# Building a nanobody interface on AICARFT/IMPCHase

The patch this nanobody covers is greasy in the middle and charged at the edge. Helix and strand residues supply the oily centre, and a lysine-rich loop runs alongside. The target is the formylation region of a bacterial AICARFT/IMPCHase, an enzyme that completes purine synthesis. The interfaces are model-generated and the binding effects are predicted from them; nothing here is measured.

Target: MLLMKKKITKKIHRALISVFNKDGLEEIVKLLNEHKVKIISTGGTAEFIRKLKIPVTEVETITNFPAVFGGRVKTLQPQIFGGILNRRDNLDDQKEKAKHKIEDIDLVIVDLYPFAETLAKYGNEPSFAKASEGEEEIIEKIDIGGVALIRAAAKNFKDVVVIQQVFTTLP

Starting nanobody: EVQLVESGGGQVETGGSLRLSCQASGSTSSILLMAWFRQRPGKEREFVATINLLFRKTTYGSSVKGRFTISRDNAKSTVYLQMNSLKPEDTAVYYCYAFSVEGRSWGQGTQVTVSS

Computed backbone of the complex, before any changes:
């Protein structure tokens, strides 16, 4: 007779947090810190967490590469995406992870700026070529890194959990 | 650890309503989100609804959006699934799910049967 094996549950050891809206974030980071979860963050999210006297590691420290091009490139780095995308039960992935000193990211917490509503306000593709003060501000709110993080975590859903918050401001 | 117990399943006619309950116990303060999944006969387990306990956001599967509502009673560590306008294709075993800092937990499931 075979004994039923208990399903292995994976504990969270390291979380990447990047949110525009800080509502509820204090409670989340306190909970993670109480359970000794390492917190990785960048920009205003990292500053918010640091002001709470909670340890936070900046993305630039992990990537050894500064945020460039006005912050358009900060999380789009192998050390971040490798930590999300490596398959924990794949021996080749674990060998490559060790070779490149990539550490796992088990939890991704992000929100998305409501870009879809903003883009609809300015129309289709030709409006991307327009450069005005209002349009430039909207263009810089296109969150490429956040979408990529969500997609990466979803692609490796077996090993990584993503928690996201979508803000809808348009009726 | 987090333990989950579902209740409120049963038989109901098409167009009827049921409310499922999921009571969490154990390390409930470590829960980041709770969700409902279901497994229809001959199908894989599928997502129904989730509630993010820290951001207080809800998300629904496309087949149930507008008919089902997930909610929480913080005082009782209980999450509910209000199922309205039920259809025969909603017949399934419904599972409660919790994601916590300590891991993932599943309930044992509760049967919902919607008769024609």
């Amino acid at each position: 007779m075979l004994l039923m094996k208990k399903k292995i549950t994976k504990k969270i050891h390291r979380a990447l947090i990047s949110v525009f809206n800080k509502d509820g974030l204090e409670e989340i980071v306190k909970l993670l810190n109480e359970h000794k979860v390492k917190i990785i963050s960048t920009g205003g999210t990292a500053e918010f967490i640091r002001k709470l006297k909670i340890p936070v590691t900046e993305v630039e420290t992990i990537t050894n590469f500064p945020a460039v091009f006005g912050g358009r490139v900060k999380t789009l780095q192998p050390q971040i995406f490798g930590g999300i995308l490596n398959r924990r039960d794949n021996l080749d992935d674990q060998k490559e992870k060790a070779k490149h000193k990539i550490e796992d990211i088990d939890l991704v917490i992000v929100d998305l700026y409501p870009f879809a509503e903003t883009l609809a306000k300015y129309g289709n593709e030709p409006s991307f070529a327009k450069a005005s003060e209002g349009e430039e501000e909207i263009i810089e709110k296109i969150d490429i890194g956040g979408v990529a993080l969500i997609r990466a975590a979803a692609k490796n859903f077996k090993d990584v959990v993503v928690i996201q918050q979508v803000f809808t401001t348009l009726p | 650890e987090v333990q989950l117990v579902e209740s409120g399943g049963g038989q109901v006619e098409t167009g009827g309503s049921l409310r499922l309950s999921c009571q969490a116990s154990g390390s409930t303060s470590s829960i980041l989100l709770m969700a409902w999944f279901r497994q229809r006969p001959g199908k894989e387990r599928e997502f129904v609804a989730t509630i993010n306990l820290l951001f207080r956001k809800t998300t629904y599967g496309s087949s149930v959006k507008g008919r089902f509502t997930i909610s929480r009673d913080n005082a009782k560590s209980t999450v509910y699934l209000q199922m309205n306008s039920l259809k025969p294709e909603d017949t399934a075993v419904y599972y409660c799910y919790a994601f916590s800092v300590e891991g993932r937990s599943w309930g044992q499931g509760t049967q919902v049967t919607v008769s024609s």

Residues are numbered sequentially along each chain, not by an antibody scheme. On the target, Ile28, Leu31, Leu32 and His35 lie on helices, Leu107, Ile109, Val110, Val161 and Ile163 on strands, and Lys5 to Ile12 in a loop. In the starting nanobody, CDR1 rests Leu32 and Leu33 on Ile163. CDR2 adds Leu54 and Phe55, and CDR3 adds Phe99 and Val101.

Each round changes the template, the best design so far.

## Ser30→Asn and Phe55→Met

Can CDR1 take a larger polar residue at 30 while CDR2 swaps an aromatic ring for a flexible chain at 55? Predicted binding is weaker, so the template stays. Ser30 only grazes Leu31 and His35, but Phe55 covers Ile28, Ile109, Ile163 and Gln165. The model can't place the variant reliably, so its new contacts are unreadable. Losing the flat ring may matter, though the two changes aren't separated.

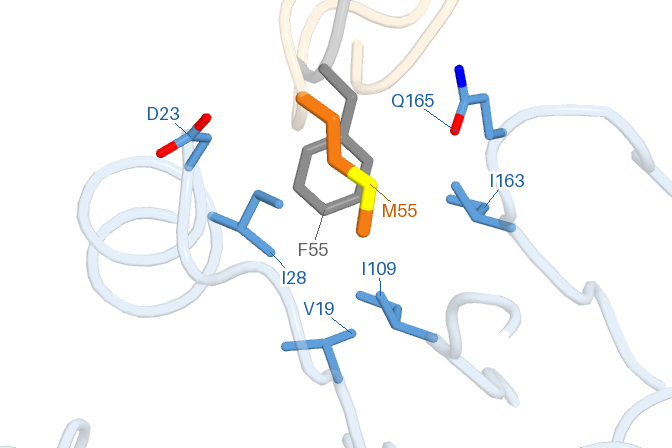
Phe55→Met, with the old side chain in gray, the new one in orange and target residues, including Ile28, Ile109 and Ile163, in blue. Throughout, dashed lines are the polar contacts of just the one model drawn; the text follows the consensus of the predictions, so the two can differ.

## Leu54→Lys and Phe99→Ile

What if CDR2 gains a positive charge at 54 and CDR3 trades a ring for a smaller aliphatic at 99? The pair is expected to help, and both changes join the template. Leu54 touches Ile28; Lys54 keeps that contact and adds a salt bridge to the target's Glu27, a natural match of opposite charges. Ile99 keeps Val161 but gives up Ile12 and Leu107. The whole pose shifts too: Phe55 reaches Gly24, and the Arg104 side chain hydrogen-bonds to the backbone of Phe157. Credit can't be divided.

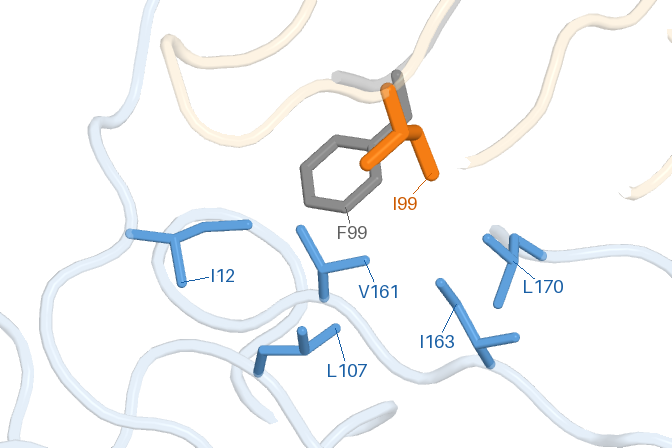
Phe99→Ile beside the target's Ile12, Leu107 and Val161.

## Leu32→Phe, Phe55→Pro, Arg56→Leu and Ile99→Leu

Does more bulk in CDR1 and CDR3 make up for a proline at 55, with a leucine beside it at 56? These four together are expected to reduce affinity, and the template is unchanged. Phe32 gains Ile12, Leu32 and Leu107 on the target but loses Ile163, while Leu99 adds Ile163 to Val161. Pro55, however, has no lasting contact where Phe55 met Asp23, Gly24, Ile28, Ile109 and Gln165. Position 56 touches nothing either way. The lost aromatic surface at 55 is a plausible cause, but the pose also moves.

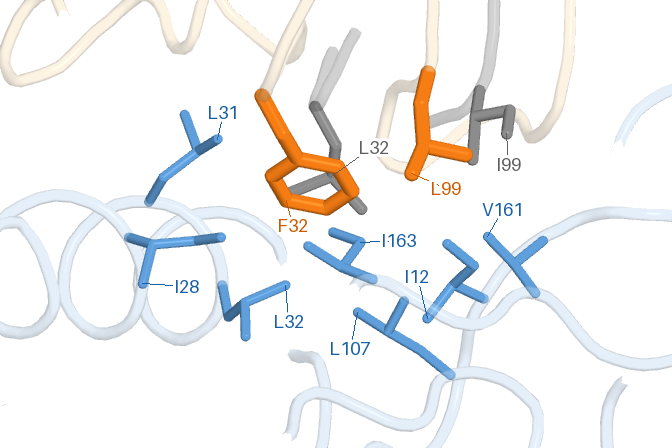
Leu32→Phe and Ile99→Leu near the target's Ile12, Leu107, Val161 and Ile163.

## Ile31→Phe, Leu32→Glu, Val101→Pro and Arg104→Tyr

Can the binder accept an acid in CDR1 and a reshaped CDR3 at once, with a new ring at 31? Predicted binding is far weaker, and none of the four is kept. In the template, Leu32 sits against Leu31 and Ile163, Val101 shares a backbone-to-backbone hydrogen bond with Ile12 and touches His35, and Arg104 meets Val161 and the Phe157 backbone. Ile31 makes only slight contact with Leu31. The variant has no trustworthy pose. Glu32 would bring a charge to an oily spot, which may be part of the trouble.

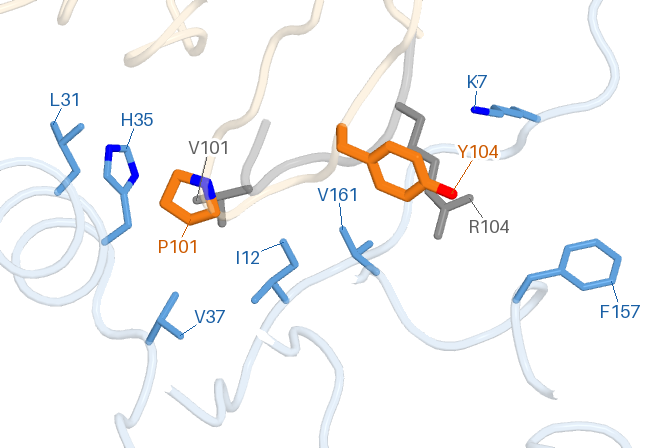
Arg104→Tyr and Val101→Pro near the target's Ile12, His35, Phe157 and Val161.

## Leu53→Trp, Glu102→Leu, Gly103→Pro and Arg104→Gln

How much of CDR3's polar tip can be replaced, with a tryptophan added in CDR2? This set is expected to hurt badly, and the template holds. Leu53 has no steady contact to lose. Glu102 and Gly103 lightly brush Thr9, Lys10 and Lys11, with Glu102 also near His35, and Arg104 again holds Val161 and the Phe157 backbone. The variant's own contacts can't be read with confidence. Gln104 lacks arginine's charge, one possible reason among four changes.

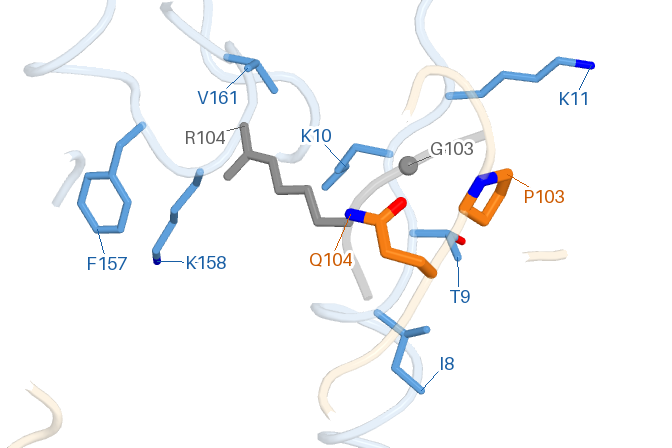
Arg104→Gln and Gly103→Pro, laid onto the earlier design's pose, near the target's Lys10, Phe157 and Val161.

## Leu33→Trp and Lys54→Tyr

Would two large aromatics, one in CDR1 and one in CDR2, serve better than leucine and lysine? Predicted binding is about the same, so the template stays. Trp33 remains on Ile163, as Leu33 was. Tyr54 loses the salt bridge to Glu27 but still touches Glu27 and Ile28, and adds Leu31. Its broad ring may offset the missing charge.

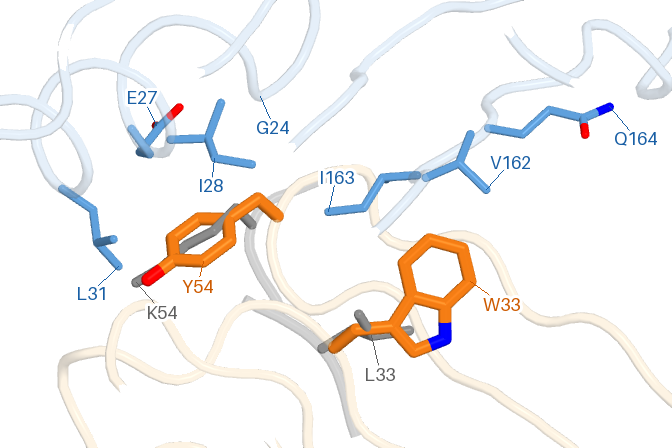
Lys54→Tyr and Leu33→Trp near the target's Glu27, Ile28, Leu31 and Ile163.

## Ser29→Thr, Thr59→Val, Ile99→Val and Gly103→Thr

Do four modest changes, spread from CDR1 to CDR3, add up to anything? Little difference is expected, and none is carried forward. Thr29 still skims Leu31, Val59 moves its light touch from Thr168 to Val166, and Val99 keeps Val161. Thr103 now rests on Lys7. Elsewhere, the binder's Glu1 forms a salt bridge with Lys7 and its Lys57 meets Gln165, but Arg104 loses its bond to the Phe157 backbone. Gains and losses may simply cancel.

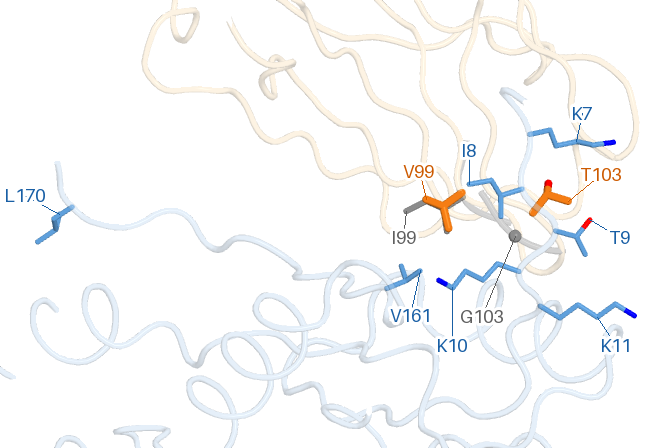
Gly103→Thr and Ile99→Val near the target's Lys7, Lys10 and Val161.

## Lys54→Asn, Ile99→Trp, Glu102→Tyr and Gly103→Tyr

Can CDR3 hold three large aromatics while CDR2 gives up its lysine? The combination is expected to reduce affinity sharply, leaving the template as it was. Lys54 holds Glu27 by charge and also touches Ile28; Ile99 covers Val161; positions 102 and 103 only skim the lysine loop. No dependable pose emerges. Three bulky rings may be more than this part of the interface can fit, but the loss of Lys54 is mixed in.

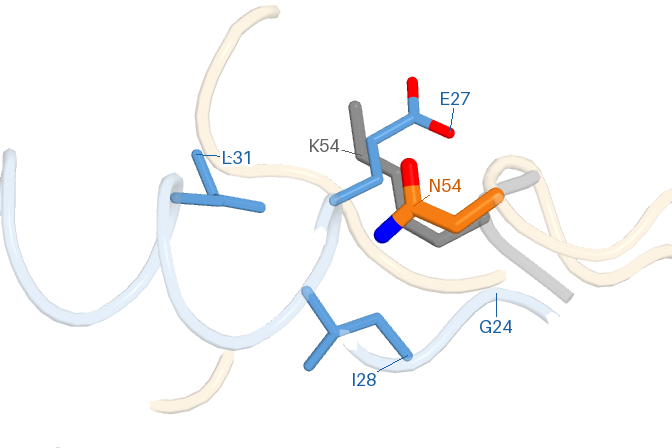
Lys54→Asn, laid onto the earlier design's pose, near the target's Glu27, Ile28 and Leu31.

## Ser30→Pro, Leu33→Met, Thr50→Gly and Thr59→Leu

Are the quieter positions of CDR1 and CDR2 free to vary? Not as this set: predicted binding is much weaker, and the template stands. Only Leu33 has a firm contact, with Ile163. Ser30 lightly meets Leu31 and His35, Thr59 lightly meets Thr168, and Thr50 has no steady partner. The variant's placement is unreliable, and contacts this sparse don't explain so large a drop.

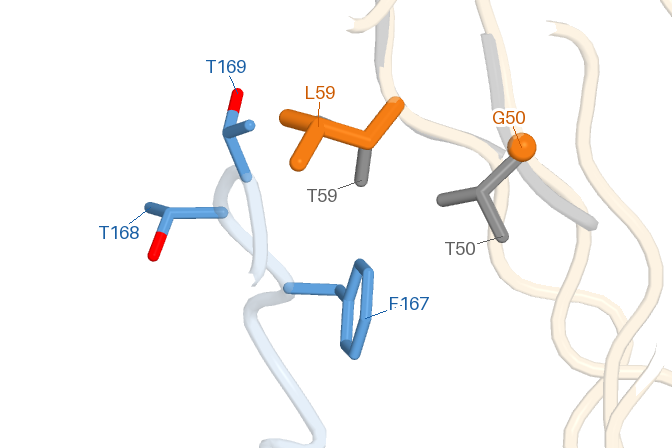
Thr59→Leu and Thr50→Gly, laid onto the earlier design's pose, near the target's Phe167, Thr168 and Thr169.

## Lys54→Gln, Phe55→Ile and Ile99→Phe

What happens when CDR2 loses both its charge and its ring, and position 99 returns to the starting phenylalanine? The outcome is a large predicted loss, and nothing is kept. Lys54 pairs with Glu27, Phe55 spreads over Asp23, Gly24, Ile28, Ile109 and Gln165, and Ile99 sits on Val161. With no reliable pose, the replacements can't be judged singly. Ile55 is oily but lacks the aromatic face, which may contribute.

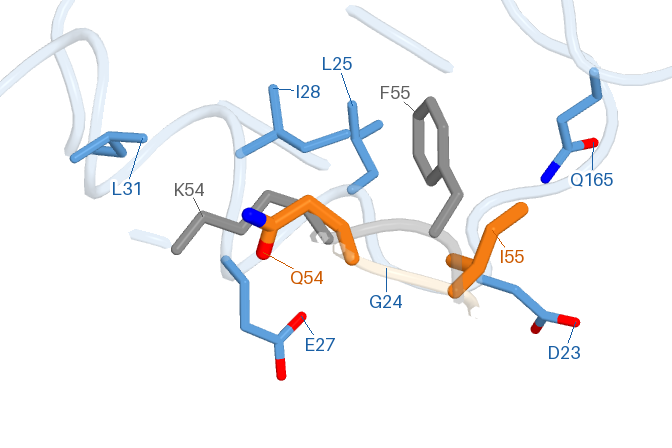
Phe55→Ile and Lys54→Gln near the target's Asp23, Glu27, Ile28 and Gln165.

## Leu53→Ser and Glu102→Asp

Does it matter if CDR2 loses an idle leucine and CDR3's acid becomes shorter? Hardly: predicted binding is about level, and the template is retained. Position 53 has no steady contact before or after. Asp102 still grazes Thr9, Lys10 and Lys11 but no longer His35. Keeping the negative charge near lysines may explain the tolerance. The Lys54 salt bridge to Glu27 disappears as well, without an evident penalty.

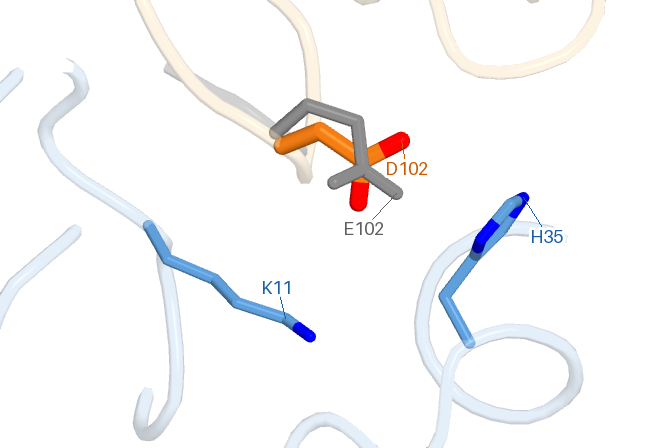
Glu102→Asp near the target's Lys11 and His35.

## Arg56→Gly, Lys57→Thr and Val101→Leu

Can CDR3 use a longer aliphatic at 101 while CDR2 is trimmed at 56 and 57? The trio is expected to enhance affinity, and all three enter the template. Leu101 keeps Val101's backbone bond to Ile12 and its contact with His35, and now also covers Ile12, Leu31 and Leu32. The Thr57 side chain hydrogen-bonds to the Gln164 backbone, where Lys57 barely met Gln165. Position 56 stays out of contact. There are costs: Leu33 leaves Ile163, Lys54 loses Glu27, and Arg104 comes near the like-charged Lys10. Extra oily contact at 101 is a likely contributor, not an isolated one.

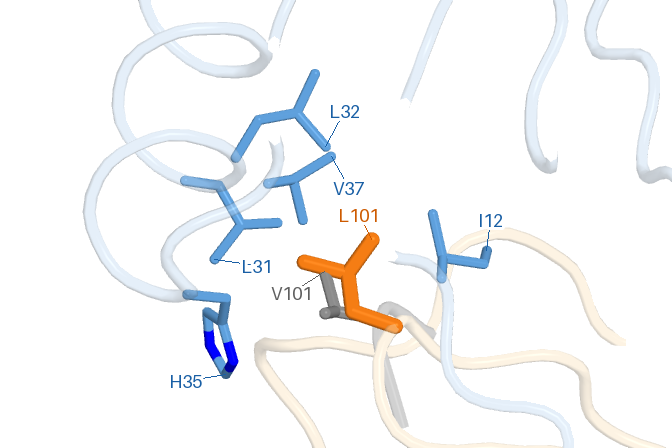
Val101→Leu near the target's Ile12, Leu31, Leu32 and His35.

## Ser30→Thr and Ile99→Val

Is there anything to gain from one extra methyl in CDR1 and one fewer in CDR3? No clear change is predicted, so neither is adopted. Thr30 makes firmer contact with His35 than Ser30 does, and Val99 stays on Val161 just as Ile99 did. Both swaps are small and keep the side chain's character, which fits the flat result.

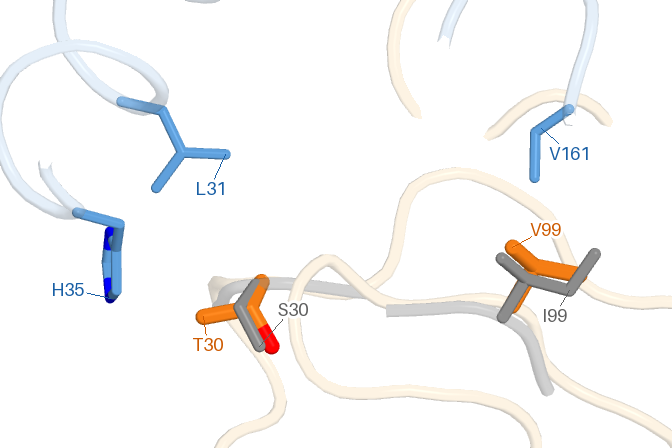
Ser30→Thr and Ile99→Val near the target's Leu31, His35 and Val161.

## Leu32→Gln and Arg104→Gly

Can CDR1 go polar at 32 while CDR3 drops its arginine? Together these are expected to hurt severely, and the template is kept. Leu32 covers Leu107 and Ile163, and the Arg104 side chain bonds to the Lys158 backbone despite the nearby charge of Lys10. The variant has no pose to trust. Gln32 would put a polar group against oily residues, and glycine has no side chain to replace arginine's bond; either could matter.

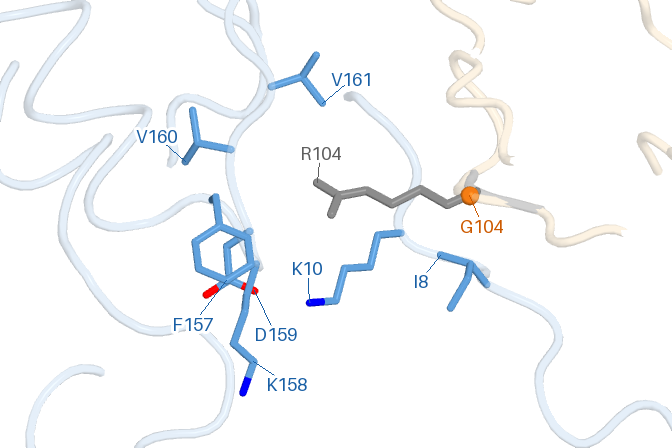
Arg104→Gly, laid onto the earlier design's pose, near the target's Lys10, Phe157 and Lys158.

## Ser30→Thr and Lys54→Val

With Lys54 no longer paired to Glu27, does an oily residue suit CDR2 better, alongside threonine at 30? Predicted binding is stronger, and both changes carry forward. Val54 keeps Ile28 and adds Ile163, while Thr30 settles on His35. Leu33 and Asn52 also reach Ile163, and the Asn52 side chain bonds to the Gln164 backbone. In exchange, Leu32 leaves Ile163 and Phe55 leaves Ile28. Valine suits these oily neighbours, and Thr30 showed no clear benefit alongside Val99, so Val54 may matter more.

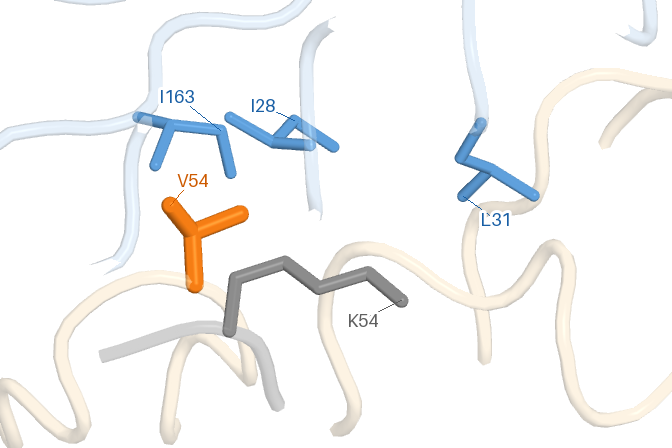
Lys54→Val near the target's Ile28, Leu31 and Ile163.

## Ser29→Lys and Ser100→Thr

Do a new charge in CDR1 and a methyl in CDR3 register at the rim? Predicted binding is essentially unchanged, and the template stays. Lys29 skims Leu31 as Ser29 did, and Thr100 skims Ile12 as Ser100 did. With such slight contacts on both sides, a flat result is unsurprising.

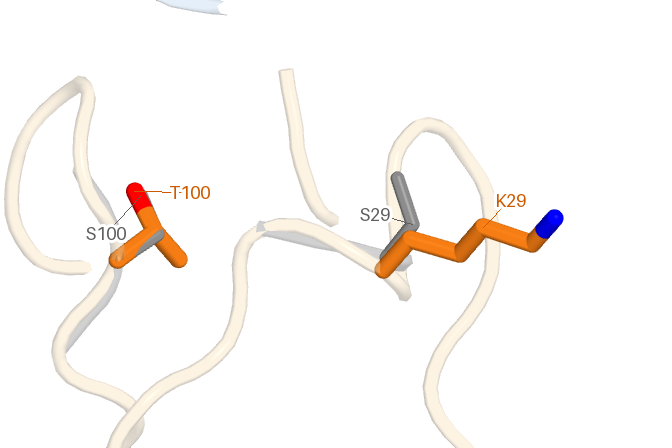
Ser29→Lys and Ser100→Thr, with no target residue close enough to be drawn.

## Asn52→Asp, Leu53→Trp, Ser100→Thr and Gly103→Ser

Can CDR2 take an acid and a tryptophan while CDR3 gains two small hydroxyl residues? This group is expected to help, and all four changes are kept. Asp52 stays on Ile163 but loses Asn52's bond to the Gln164 backbone. Trp53 has no steady contact, and Thr100 still only skims Ile12. Ser103 settles on Lys7. Nearby, the backbones of Glu102 and Arg104 now bond to those of Lys10 and Ile8, and Phe55 gains Val110. Leu33 loses Ile163 and Leu101 loses Leu32. The firmer hold on the lysine loop may outweigh these losses, but no single change earns the credit.

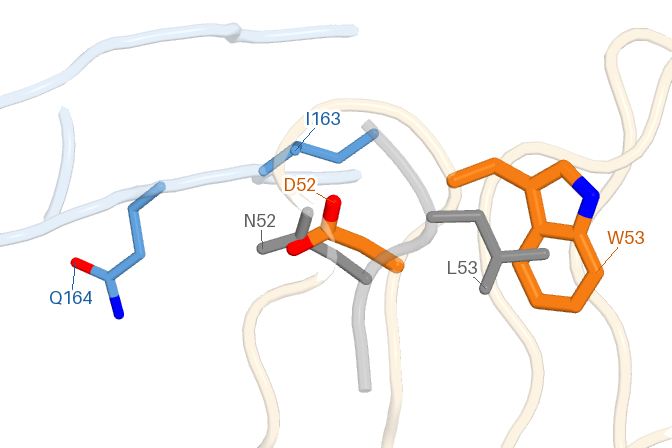
Asn52→Asp and Leu53→Trp near the target's Ile163 and Gln164.

## The design that comes out on top

The template after that round is the best overall, with predicted binding far stronger than the starting nanobody's.

Best design: EVQLVESGGGQVETGGSLRLSCQASGSTSTILLMAWFRQRPGKEREFVATIDWVFGTTTYGSSVKGRFTISRDNAKSTVYLQMNSLKPEDTAVYYCYAITLESRSWGQGTQVTVSS

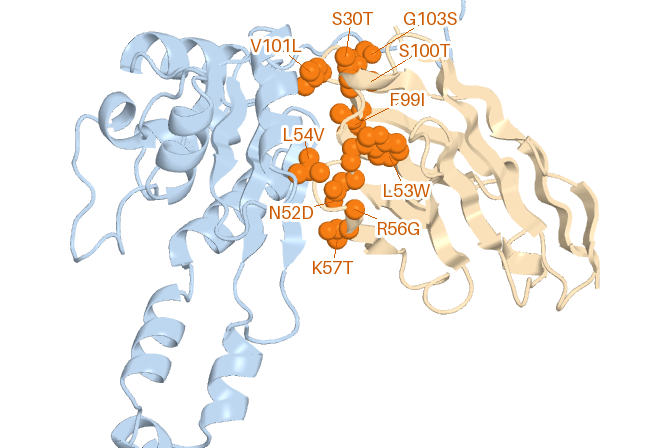
The whole complex, with the target in pale blue, the binder in pale orange and the side chains that differ from the start as orange spheres.

## What this target wants from a binder

The predictions favor an oily core framed by hydrogen bonds. Leu32 belongs against Leu107 and Ile163: phenylalanine, glutamate and glutamine there all came in losing sets. Phe55 looks like the broad anchor, since methionine, proline and isoleucine each coincided with weaker predicted binding. At 101, leucine fills the space by Ile12, Leu31 and His35, while proline appeared only in a poor combination.

Position 54 depends on its surroundings. Lysine helped while it could reach Glu27, tyrosine matched it, and valine fits the later pose. At 99, a compact isoleucine or valine on Val161 is enough; tryptophan and a return to phenylalanine both fell in sets that did badly.

On the polar side, keep Arg104, because tyrosine, glutamine and glycine all accompanied large losses. Thr57 offers a useful bond to the Gln164 backbone. Small residues suit 103 next to the lysine loop, whereas proline and tyrosine there came with steep drops. Avoid putting polar or charged groups at 32, or crowding CDR3 with large rings. Most of these changes were tested in company, so each lesson is a lead to test singly.